Changing a nanobody against a helix-turn-helix protein, round by round

The target is a YdaS family helix-turn-helix protein from Terasakiella, possibly one domain of the full protein.

Target sequence: MNDHLKEQAQQALKKALEPRGMKAAVSRAVGITIAAVSKWPVCPDEHVATVENVTGVSRQVLRPDLAEIFGKPPSAAE

Starting nanobody, the first baseline, numbered sequentially along the chain: QVQLVETGGGLVQAGGSLRLSCAASGSTSSIYTMGWFRQAPGKEREFVATINWSRGIPYYADSVKGRFTISRDNGKNMVYLQMHSLKPEDTAIYYCAATAPLLSNPFEPYRYWGQGTQVTVSS

The two are predicted to dock like this:
């Protein structure tokens, strides 16, 4: 992952978890401690779908380095 | 461009109920997730609830779990927040917000926000 994409992924996760109470909700949904979530440098591959579902921040935004693998996200009309 | 409009706020006694509605209009096919956030004076914005648009799975802040229910109407681009057992600490401006699946700035993951609706819970 190049430095620009790593920085984008770091900022996306930081912003996704920024609202008060969001980190606790993510911690509960993935089944790990808040401390463990706080140590994530980027959203881990295995938790991207769960973090997306809890925070509303799409997997393509959380991990722009993986966006081609994910494909296009579903639209509201689905 | 997406516009979000909240309705249903007001003054209610502790223990009471309110239902907030959020209507989305415009280019709504770009919406990925909708949610409710709140902000009381002098406090940081707080996550309340989110609902994934395609799967309809809700998530709640601990402070509202069991008392609030987020839901959606697929055919009408509407999201609701049903609030029960309201407490004075629930007093805040409640905002509806939406994400877009692509092109979201990592510094602004919720691109669309409503104007907010005031909820006041008196003791």
């Amino acid at each position: 992952m190049n430095d620009h994409l790593k920085e984008q992924a770091q900022q996306a996760l930081k912003k996704a978890l920024e609202p008060r109470g969001m980190k606790a909700a993510v911690s509960r949904a993935v089944g790990i401690t808040i401390a463990a979530v706080s140590k994530w440098p980027v959203c881990p591959d295995e938790h991207v779908a769960t973090v997306e579902n809890v925070t509303g921040v799409s997997r393509q935004v959380l991990r722009p380095d993986l966006a081609e693998i994910f494909g296009k996200p579903p639209s509201a009309a689905e | 461009q997406v516009q979000l409009v909240e309705t249903g706020g007001g003054l209610v006694q502790a223990g009471g109920s309110l239902r907030l509605s959020c209507a989305a209009s415009g280019s709504t096919s770009s919406i990925y997730t909708m949610g409710w956030f709140r902000q009381a004076p002098g406090k940081e914005r707080e996550f309340v609830a989110t609902i994934n648009w395609s799967r309809g799975i809700p998530y709640y802040a601990d402070s509202v779990k069991g008392r609030f229910t987020i839901s959606r109407d697929n055919g009408k681009n509407m999201v609701y927040l049903q609030m029960h057992s309201l407490k004075p600490e629930d007093t805040a401006i409640y905002y509806c917000a939406a994400t877009a699946p692509l092109l979201s700035n990592p510094f602004e993951p919720y691109r669309y926000w409503g104007q907010g609706t005031q909820v006041t819970v008196s003791s």

Every structure and outcome below is computed by a structure prediction model, and none has been tested by experiment.

1. The first round combines p.Leu102Glu and p.Tyr110Gln, both in CDR3. In the baseline, Leu102 packs on the target's Pro73, and Tyr110 hydrogen-bonds to the backbone of the target's Thr55. The pair is predicted to be very harmful, and the baseline stays as it is. The model no longer settles on one clear placement, so no new contacts can be read for either residue. A likely reason is that Glu102 brings a charge to a nonpolar contact while Gln110 gives up an aromatic ring, but the two effects cannot be separated.

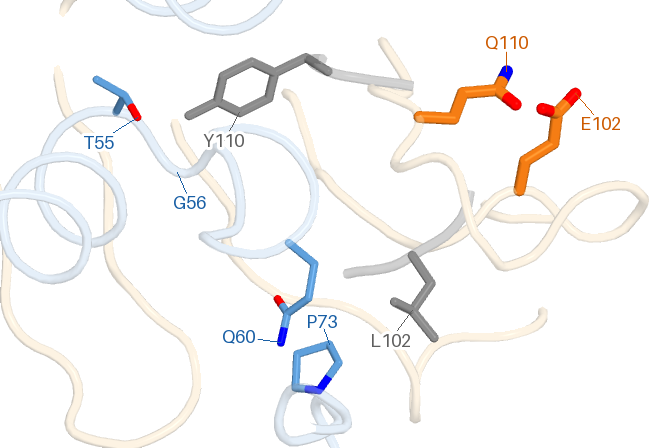
p.Leu102Glu and p.Tyr110Gln laid onto the earlier design's pose, near the target's Thr55, Gly56, Gln60 and Pro73; the old side chains are gray, the new ones orange and the target's residues blue. Dashes in these pictures mark polar contacts in a single prediction; the text counts only contacts that most of the models share.

2. Two CDR2 positions change here: p.Ser54Asp and p.Tyr59Ser. Ser54 has no steady contact with the target, whereas Tyr59 packs on the target's Asn53 and Val54. Together the changes are predicted to stabilize the complex by a large margin, and the double variant becomes the baseline. Asp54 now packs on the target's Pro74. Ser59 keeps its packing on Val54 and hydrogen-bonds to the backbone of Asn53. Nearby, the binder's Arg55 forms a salt bridge with the target's Glu52, while Ser29 and Ile31 lose their backbone hydrogen bonds with Ala76. The small Ser59 may let CDR2 sit better against this surface, though the share owed to each change is unknown.

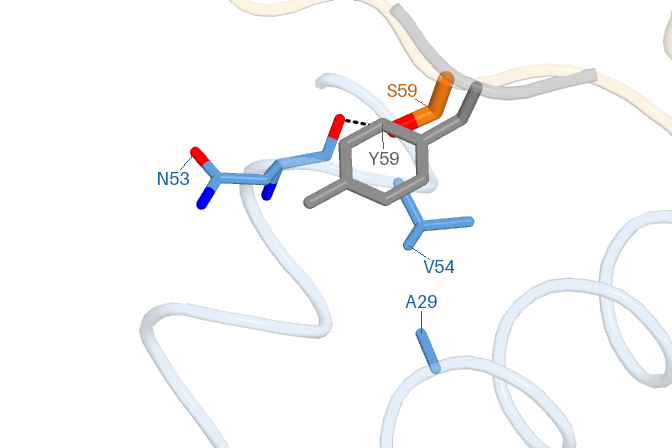
p.Tyr59Ser, with the target's Ala29, Asn53 and Val54.

3. Next come p.Glu108Lys and p.Pro109Met, neighbors in CDR3. Glu108 forms a salt bridge with the target's Lys15, and Pro109 packs on Lys15 and Val57. Predicted binding is much weaker with both changes, so the baseline is kept. The modelled complex has no dependable arrangement from which to read new contacts. Lys108 would place a positive charge near the positive Lys15, which probably contributes; the part played by Met109 stays open.

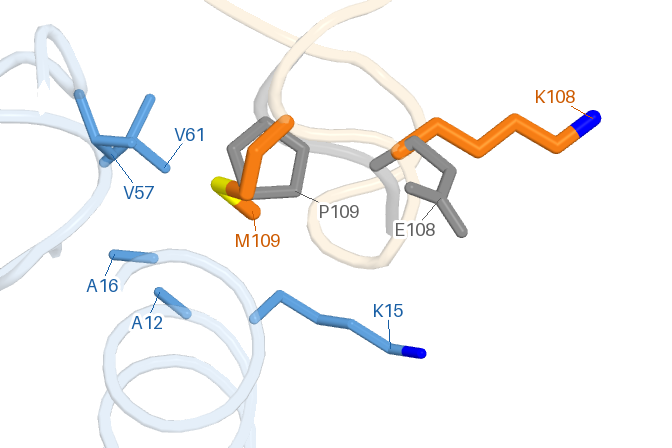
p.Pro109Met and p.Glu108Lys, with the target's Ala12, Lys15, Ala16, Val57 and Val61.

4. This round pairs p.Ile57Phe in CDR2 with p.Tyr110Phe in CDR3. Ile57 makes only slight contact with the target's Asn53, and Tyr110 hydrogen-bonds to the backbone of Thr55. The combination is computed to be strongly unfavorable, and the baseline does not move. Again the prediction gives no trustworthy placement. Phe110 keeps the aromatic ring but lacks the hydroxyl, so it cannot make the old side-chain hydrogen bond. That loss is a plausible cause, although the bulkier Phe57 may share in it.

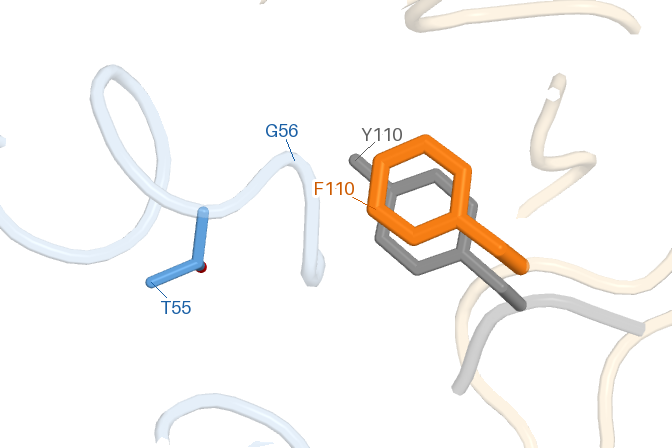
p.Tyr110Phe, with the target's Thr55 and Gly56.

5. Two CDR1 changes are made together, p.Thr28Ile and p.Tyr32Trp. Thr28 has no steady contact. Tyr32 hydrogen-bonds to the target's Glu52 and packs on Glu52, Ser58, Pro73 and Pro74. The pair is predicted to destabilize the complex severely, leaving the baseline in place. Yet Trp32 retains every contact listed for Tyr32, and Ile28 still has none. What disappears lies in CDR2: Thr50's hydrogen bond to the backbone of Asn53 and Arg55's salt bridge with Glu52. The larger Trp may disturb its surroundings, but the contacts do not fully explain so large a drop.

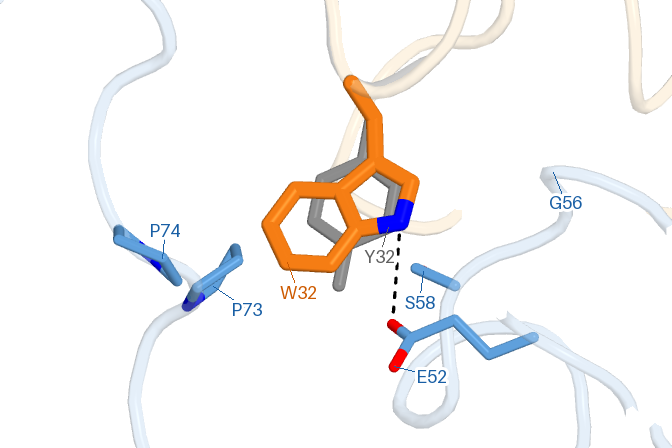
p.Tyr32Trp, with the target's Glu52, Gly56, Ser58, Pro73 and Pro74.

6. A single change, p.Thr50Leu, is tested in CDR2. Thr50 hydrogen-bonds to the backbone of the target's Asn53 and Val54. The change is predicted to be helpful, and the variant becomes the baseline. Leu50 gives up those hydrogen bonds and packs on Thr55. Elsewhere, Ser59 moves its hydrogen bond from the backbone of Asn53 to that of Val54, Leu102 gains packing on Gln60, and Tyr110 adds a hydrogen bond to the backbone of Ala16. Because the change stands alone, the gain belongs to it; nonpolar packing by Leu probably more than repays the lost polar contacts.

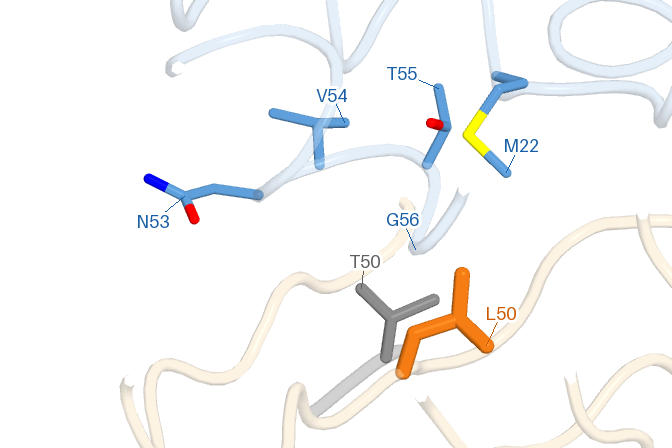
p.Thr50Leu, with the target's Met22, Asn53, Val54, Thr55 and Gly56.

7. Now p.Arg55Gly in CDR2 is combined with p.Tyr110Gln in CDR3. The binder's Arg55 lies close to the target's Arg59, a like charge. Tyr110 hydrogen-bonds to the backbone of Ala16 and Thr55 and packs on Ala16, Pro19 and Val57. Predicted binding falls sharply, and the baseline remains. No contacts can be assigned with confidence to either new residue. Gln110 is polar but has no aromatic ring to cover those nonpolar neighbors, which may explain much of the loss, though this pair does not isolate it.

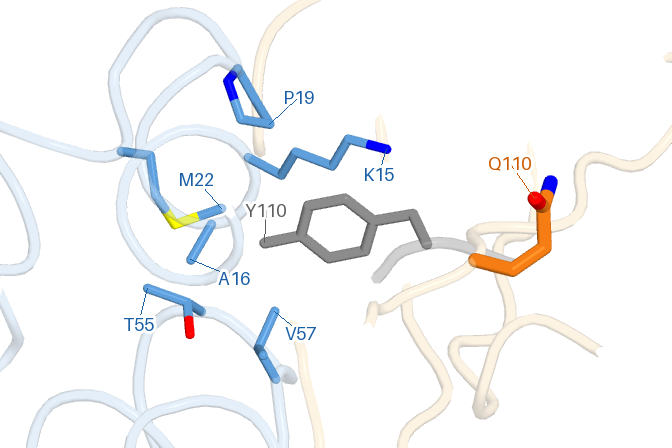
p.Tyr110Gln, with the target's Lys15, Ala16, Pro19, Met22, Thr55 and Val57.

8. The changes are p.Pro58Ala in CDR2 and p.Pro109Val in CDR3. Pro58 has no steady contact, while Pro109 packs on the target's Lys15 and Val57. As a pair they are predicted to boost binding, and they are carried into the baseline. Val109 keeps both old contacts and adds Ala12, and the binder's Pro106 now packs on Gln11 and Ala12. Ala58 still touches nothing steadily. The compact, nonpolar Val appears to suit this patch, but a contribution from Ala58 cannot be excluded.

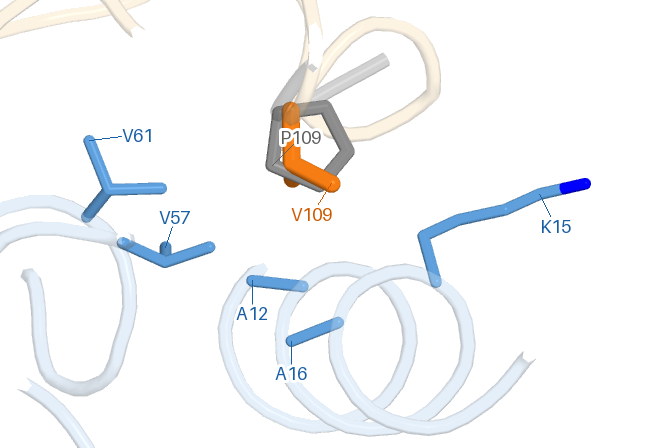
p.Pro109Val, with the target's Ala12, Lys15, Ala16, Val57 and Val61.

9. Here p.Thr33Ser in CDR1 accompanies p.Leu102Trp in CDR3. Thr33 hydrogen-bonds to the backbone of the target's Gly56 and packs on it; Leu102 packs on Gln60 and Pro73. The pair is predicted to be harmless, with no clear difference either way, so the baseline is unchanged. Ser33 preserves both contacts with Gly56. Trp102 stays on Pro73 but leaves Gln60, and Pro106 loses its packing on Gln11 and Ala12. Ser keeps the hydroxyl of Thr, which fits the preserved contact; any opposing effects within the pair remain hidden.

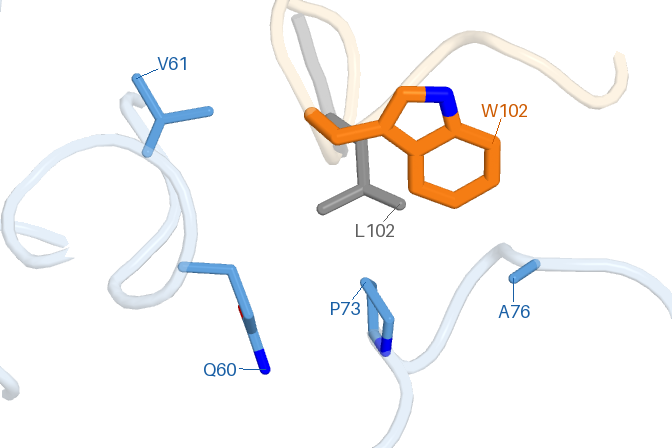
p.Leu102Trp, with the target's Gln60, Val61, Pro73 and Ala76.

10. One CDR1 residue changes, p.Ile31Trp. Ile31 only grazes the target's Ala76. This substitution is computed to be unfavorable, and the baseline holds. The backbone of Trp31 gains a hydrogen bond to Ser75, but Tyr32 loses its packing on Ser58, Pro101 loses its backbone hydrogen bond to Ser58, and Leu103 no longer packs on Val61. The bulk of Trp probably costs more among its neighbors than the new bond returns.

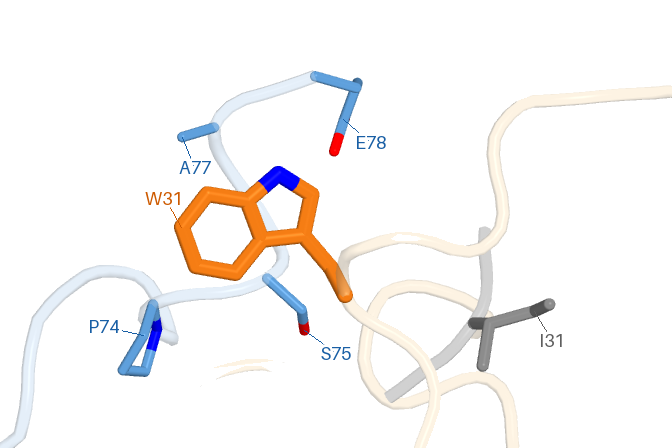
p.Ile31Trp, with the old binder laid onto the new pose, near the target's Pro74, Ser75, Ala77 and Glu78.

11. In CDR2, p.Ile57Ser joins p.Ser59Tyr, which restores the starting residue at position 59. Ile57 packs on the target's Asn53, and Ser59 both packs on Val54 and hydrogen-bonds to its backbone. Together they are predicted to be very harmful, so neither is adopted. The model offers no reliable placement for the pair. Ser57 is smaller and more polar than Ile, and Tyr59 is much larger than Ser; either could upset the packing.

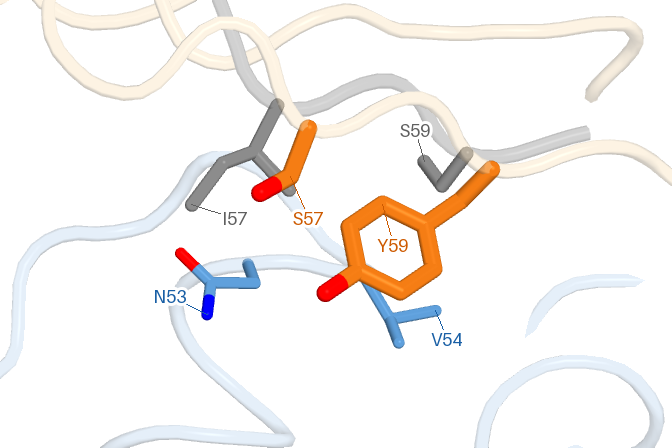
p.Ser59Tyr and p.Ile57Ser, with the target's Asn53 and Val54.

12. The round brings back p.Thr33Ser in CDR1, this time with p.Arg55Gly in CDR2. Thr33 hydrogen-bonds to the backbone of Gly56 and packs on it. Arg55 forms a salt bridge with the target's Glu52 and hydrogen-bonds to Asn53, but also sits near the like-charged Arg59. Predicted binding is stronger with the pair, which becomes the baseline. Ser33 keeps its contacts, and Gly55 makes none that is steady. Trp53 now packs on Pro74, and Thr99 on Val57. Relief from the nearby Arg59 may outweigh the lost salt bridge, though the two changes are not separated.

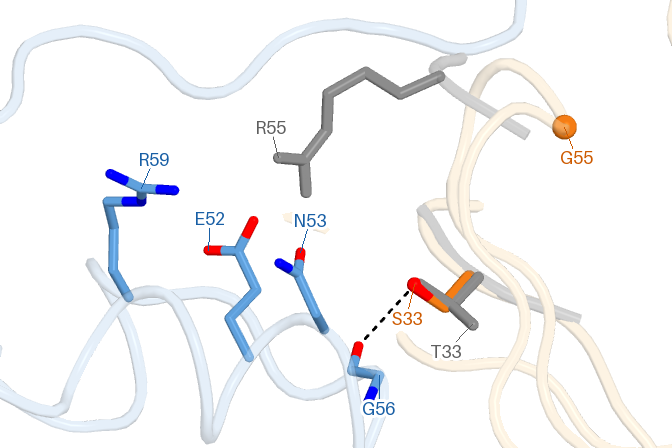
p.Thr33Ser and p.Arg55Gly, with the target's Glu52, Asn53, Gly56 and Arg59.

13. Adjacent CDR3 residues change: p.Val109Thr and p.Tyr110Arg. Val109 packs on the target's Ala12, Lys15 and Val57. Tyr110 hydrogen-bonds to the backbone of Ala16 and Thr55 and packs on Ala16, Pro19 and Val57. The complex is predicted to be greatly destabilized, and the baseline stands. Neither new residue has a contact that can be trusted. Arg110 replaces an aromatic ring with a charge among mostly nonpolar neighbors, a likely problem, while the polar hydroxyl of Thr109 may add to it.

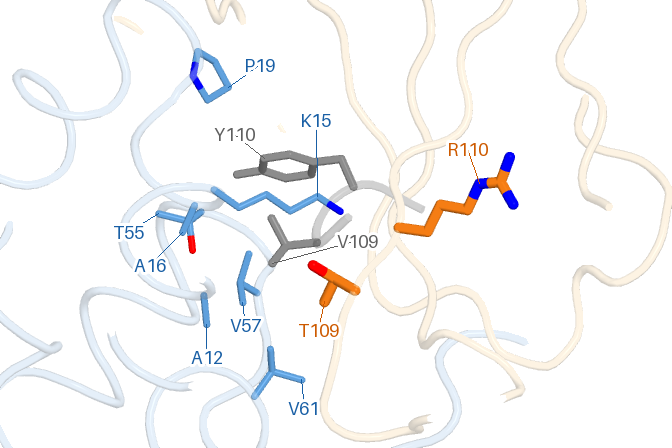
p.Val109Thr and p.Tyr110Arg, with the target's Ala12, Lys15, Ala16, Pro19, Thr55, Val57 and Val61.

14. This round introduces p.Ser29Asp in CDR1 and p.Thr99Lys in CDR3. Ser29 lightly touches the target's Ser75 and Ala77. Thr99 hydrogen-bonds to the backbone of Gly56 and packs on Gly56 and Val57. The two changes are predicted to diminish binding greatly, so the baseline is retained. The predicted placement is too uncertain to show what replaces the old contacts. Lys99 is longer than Thr and charged, which may not suit the close contact with Gly56; the effect of Asp29 is unresolved.

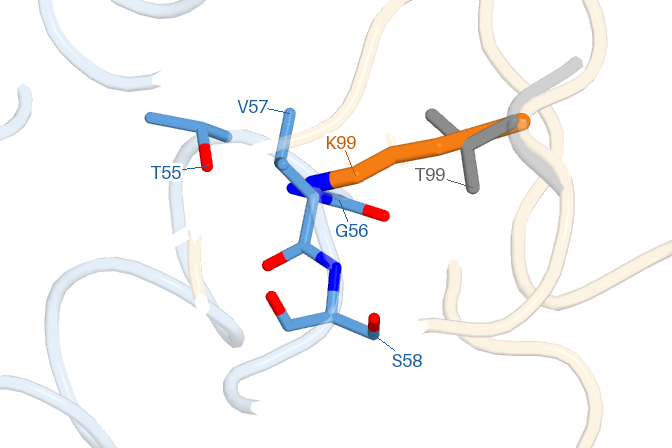
p.Thr99Lys laid onto the earlier design's pose, near the target's Thr55, Gly56, Val57 and Ser58.

15. The pair is p.Tyr32Asn in CDR1 and p.Phe107Asp in CDR3. Tyr32 hydrogen-bonds to Glu52 and packs on Glu52, Ser58 and Pro74, while Phe107 packs on the target's Gln11. These changes are predicted to be harmful, and the baseline is not replaced. Asn32 hydrogen-bonds to the backbone of Gly56 instead, and Asp107 adds a hydrogen bond to Gln11 while still packing on it. Trp53 loses Pro74, and Thr99 loses Val57. Losing the broad aromatic contact of Tyr32 is a reasonable explanation, though Asp107 may contribute.

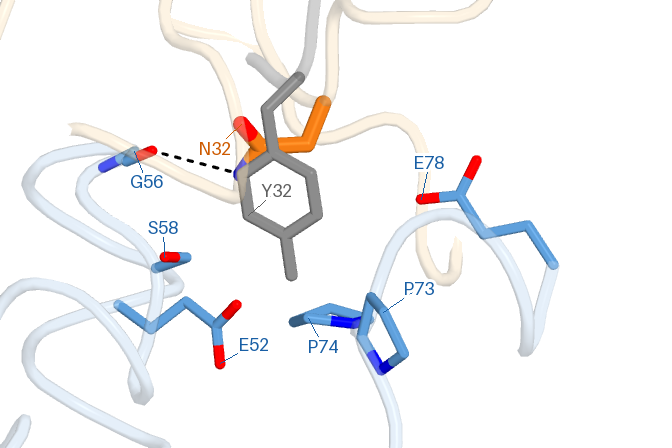
p.Tyr32Asn, with the target's Glu52, Gly56, Ser58, Pro73, Pro74 and Glu78.

16. Position 32 changes again, as p.Tyr32Lys, alongside p.Leu103Met in CDR3. Tyr32 has the same contacts as in the previous round, and Leu103 packs on the target's Val61. The combination is computed to be highly unfavorable, and the baseline is kept. Lys32 makes only faint contact with Pro74, with no salt bridge to Glu52 in the model, and Met103 has no steady contact. Packing by Trp53 on Pro74 and by Thr99 on Val57 also disappears. A flexible, charged Lys seems a poor stand-in for the Tyr ring, but Met103 could account for part of the loss.

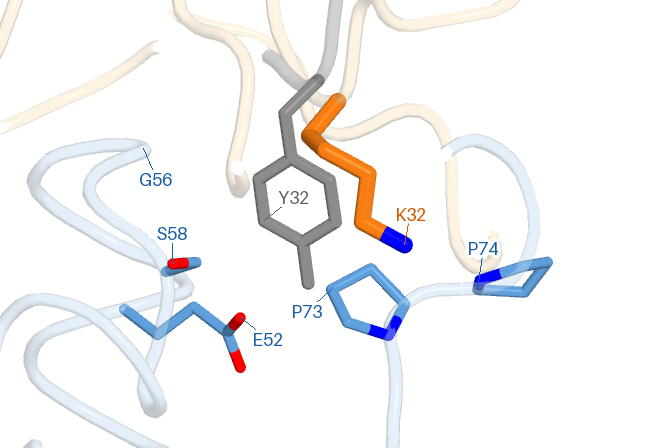
p.Tyr32Lys, with the target's Glu52, Gly56, Ser58, Pro73 and Pro74.

17. Finally, p.Ser29Gly in CDR1 is joined by p.Leu50Tyr in CDR2. Ser29 lightly touches Ser75 and Ala77, and Leu50 packs on the target's Thr55. Predicted binding is much weaker, and the baseline keeps its place. Tyr50 packs on both Thr55 and Gly56, Phe37 gains Met22, and Pro106 loses Ala12; Gly29 still brushes Ala77. The contacts alone do not account for the size of this drop. The larger, more polar Tyr may fit less well than Leu.

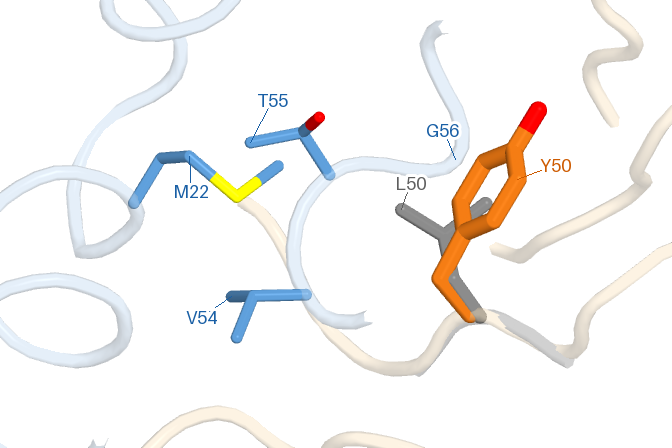
p.Leu50Tyr, with the target's Met22, Val54, Thr55 and Gly56.

The best design overall is the baseline set in round 12, predicted to bind far better than the start. It carries Ser33, Leu50, Asp54, Gly55, Ala58, Ser59 and Val109.

Final nanobody: QVQLVETGGGLVQAGGSLRLSCAASGSTSSIYSMGWFRQAPGKEREFVALINWDGGIASYADSVKGRFTISRDNGKNMVYLQMHSLKPEDTAIYYCAATAPLLSNPFEVYRYWGQGTQVTVSS

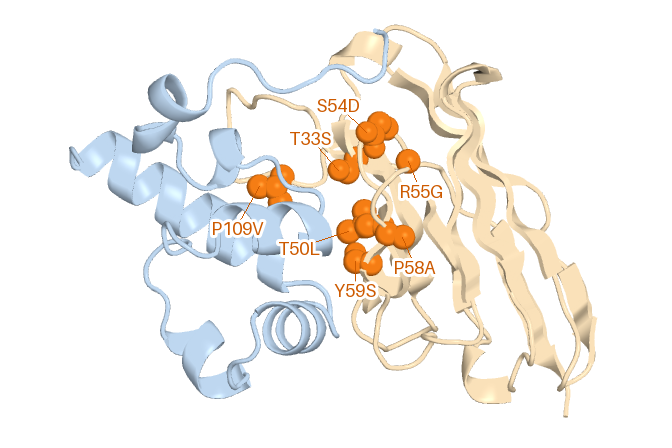
The whole final complex, with the target pale blue, the binder pale orange and the side chains that differ from the start shown as orange spheres.

What this target wants from a binder, as far as the predictions show, is a compact, mostly nonpolar fit with a few well-placed hydrogen bonds. In CDR3, they favor Tyr at 110, where the ring meets Ala16, Pro19 and Val57 and the hydroxyl can hydrogen-bond; Gln, Phe and Arg all accompany large losses, though always beside another change. Next to it, small, nonpolar Val109 appears in a favorable pair, while Met and Thr appear in harmful ones. Thr99 suits the contact with Gly56 better than Lys seems to, and Glu108 is worth keeping opposite Lys15. At 102, Leu or Trp looks tolerable, but Glu is a risk.

In CDR1, Tyr32 is the safest choice beside Glu52 and Pro74, since Trp, Asn and Lys all come with losses. A small hydroxyl residue, Ser or Thr, serves at 33, and Trp at 31 is unfavorable on its own. In CDR2, Leu50 has the clearest support because it was tested alone, while Tyr there accompanies a large loss. Ser59 is favored over Tyr in two paired comparisons, and Gly55 is acceptable near Arg59, at least together with Ser33. The main things to avoid are added bulk where the fit is close, charge in nonpolar patches, and positive charge facing Lys15. Since most changes were tested in pairs, many of these preferences remain provisional until each is examined alone.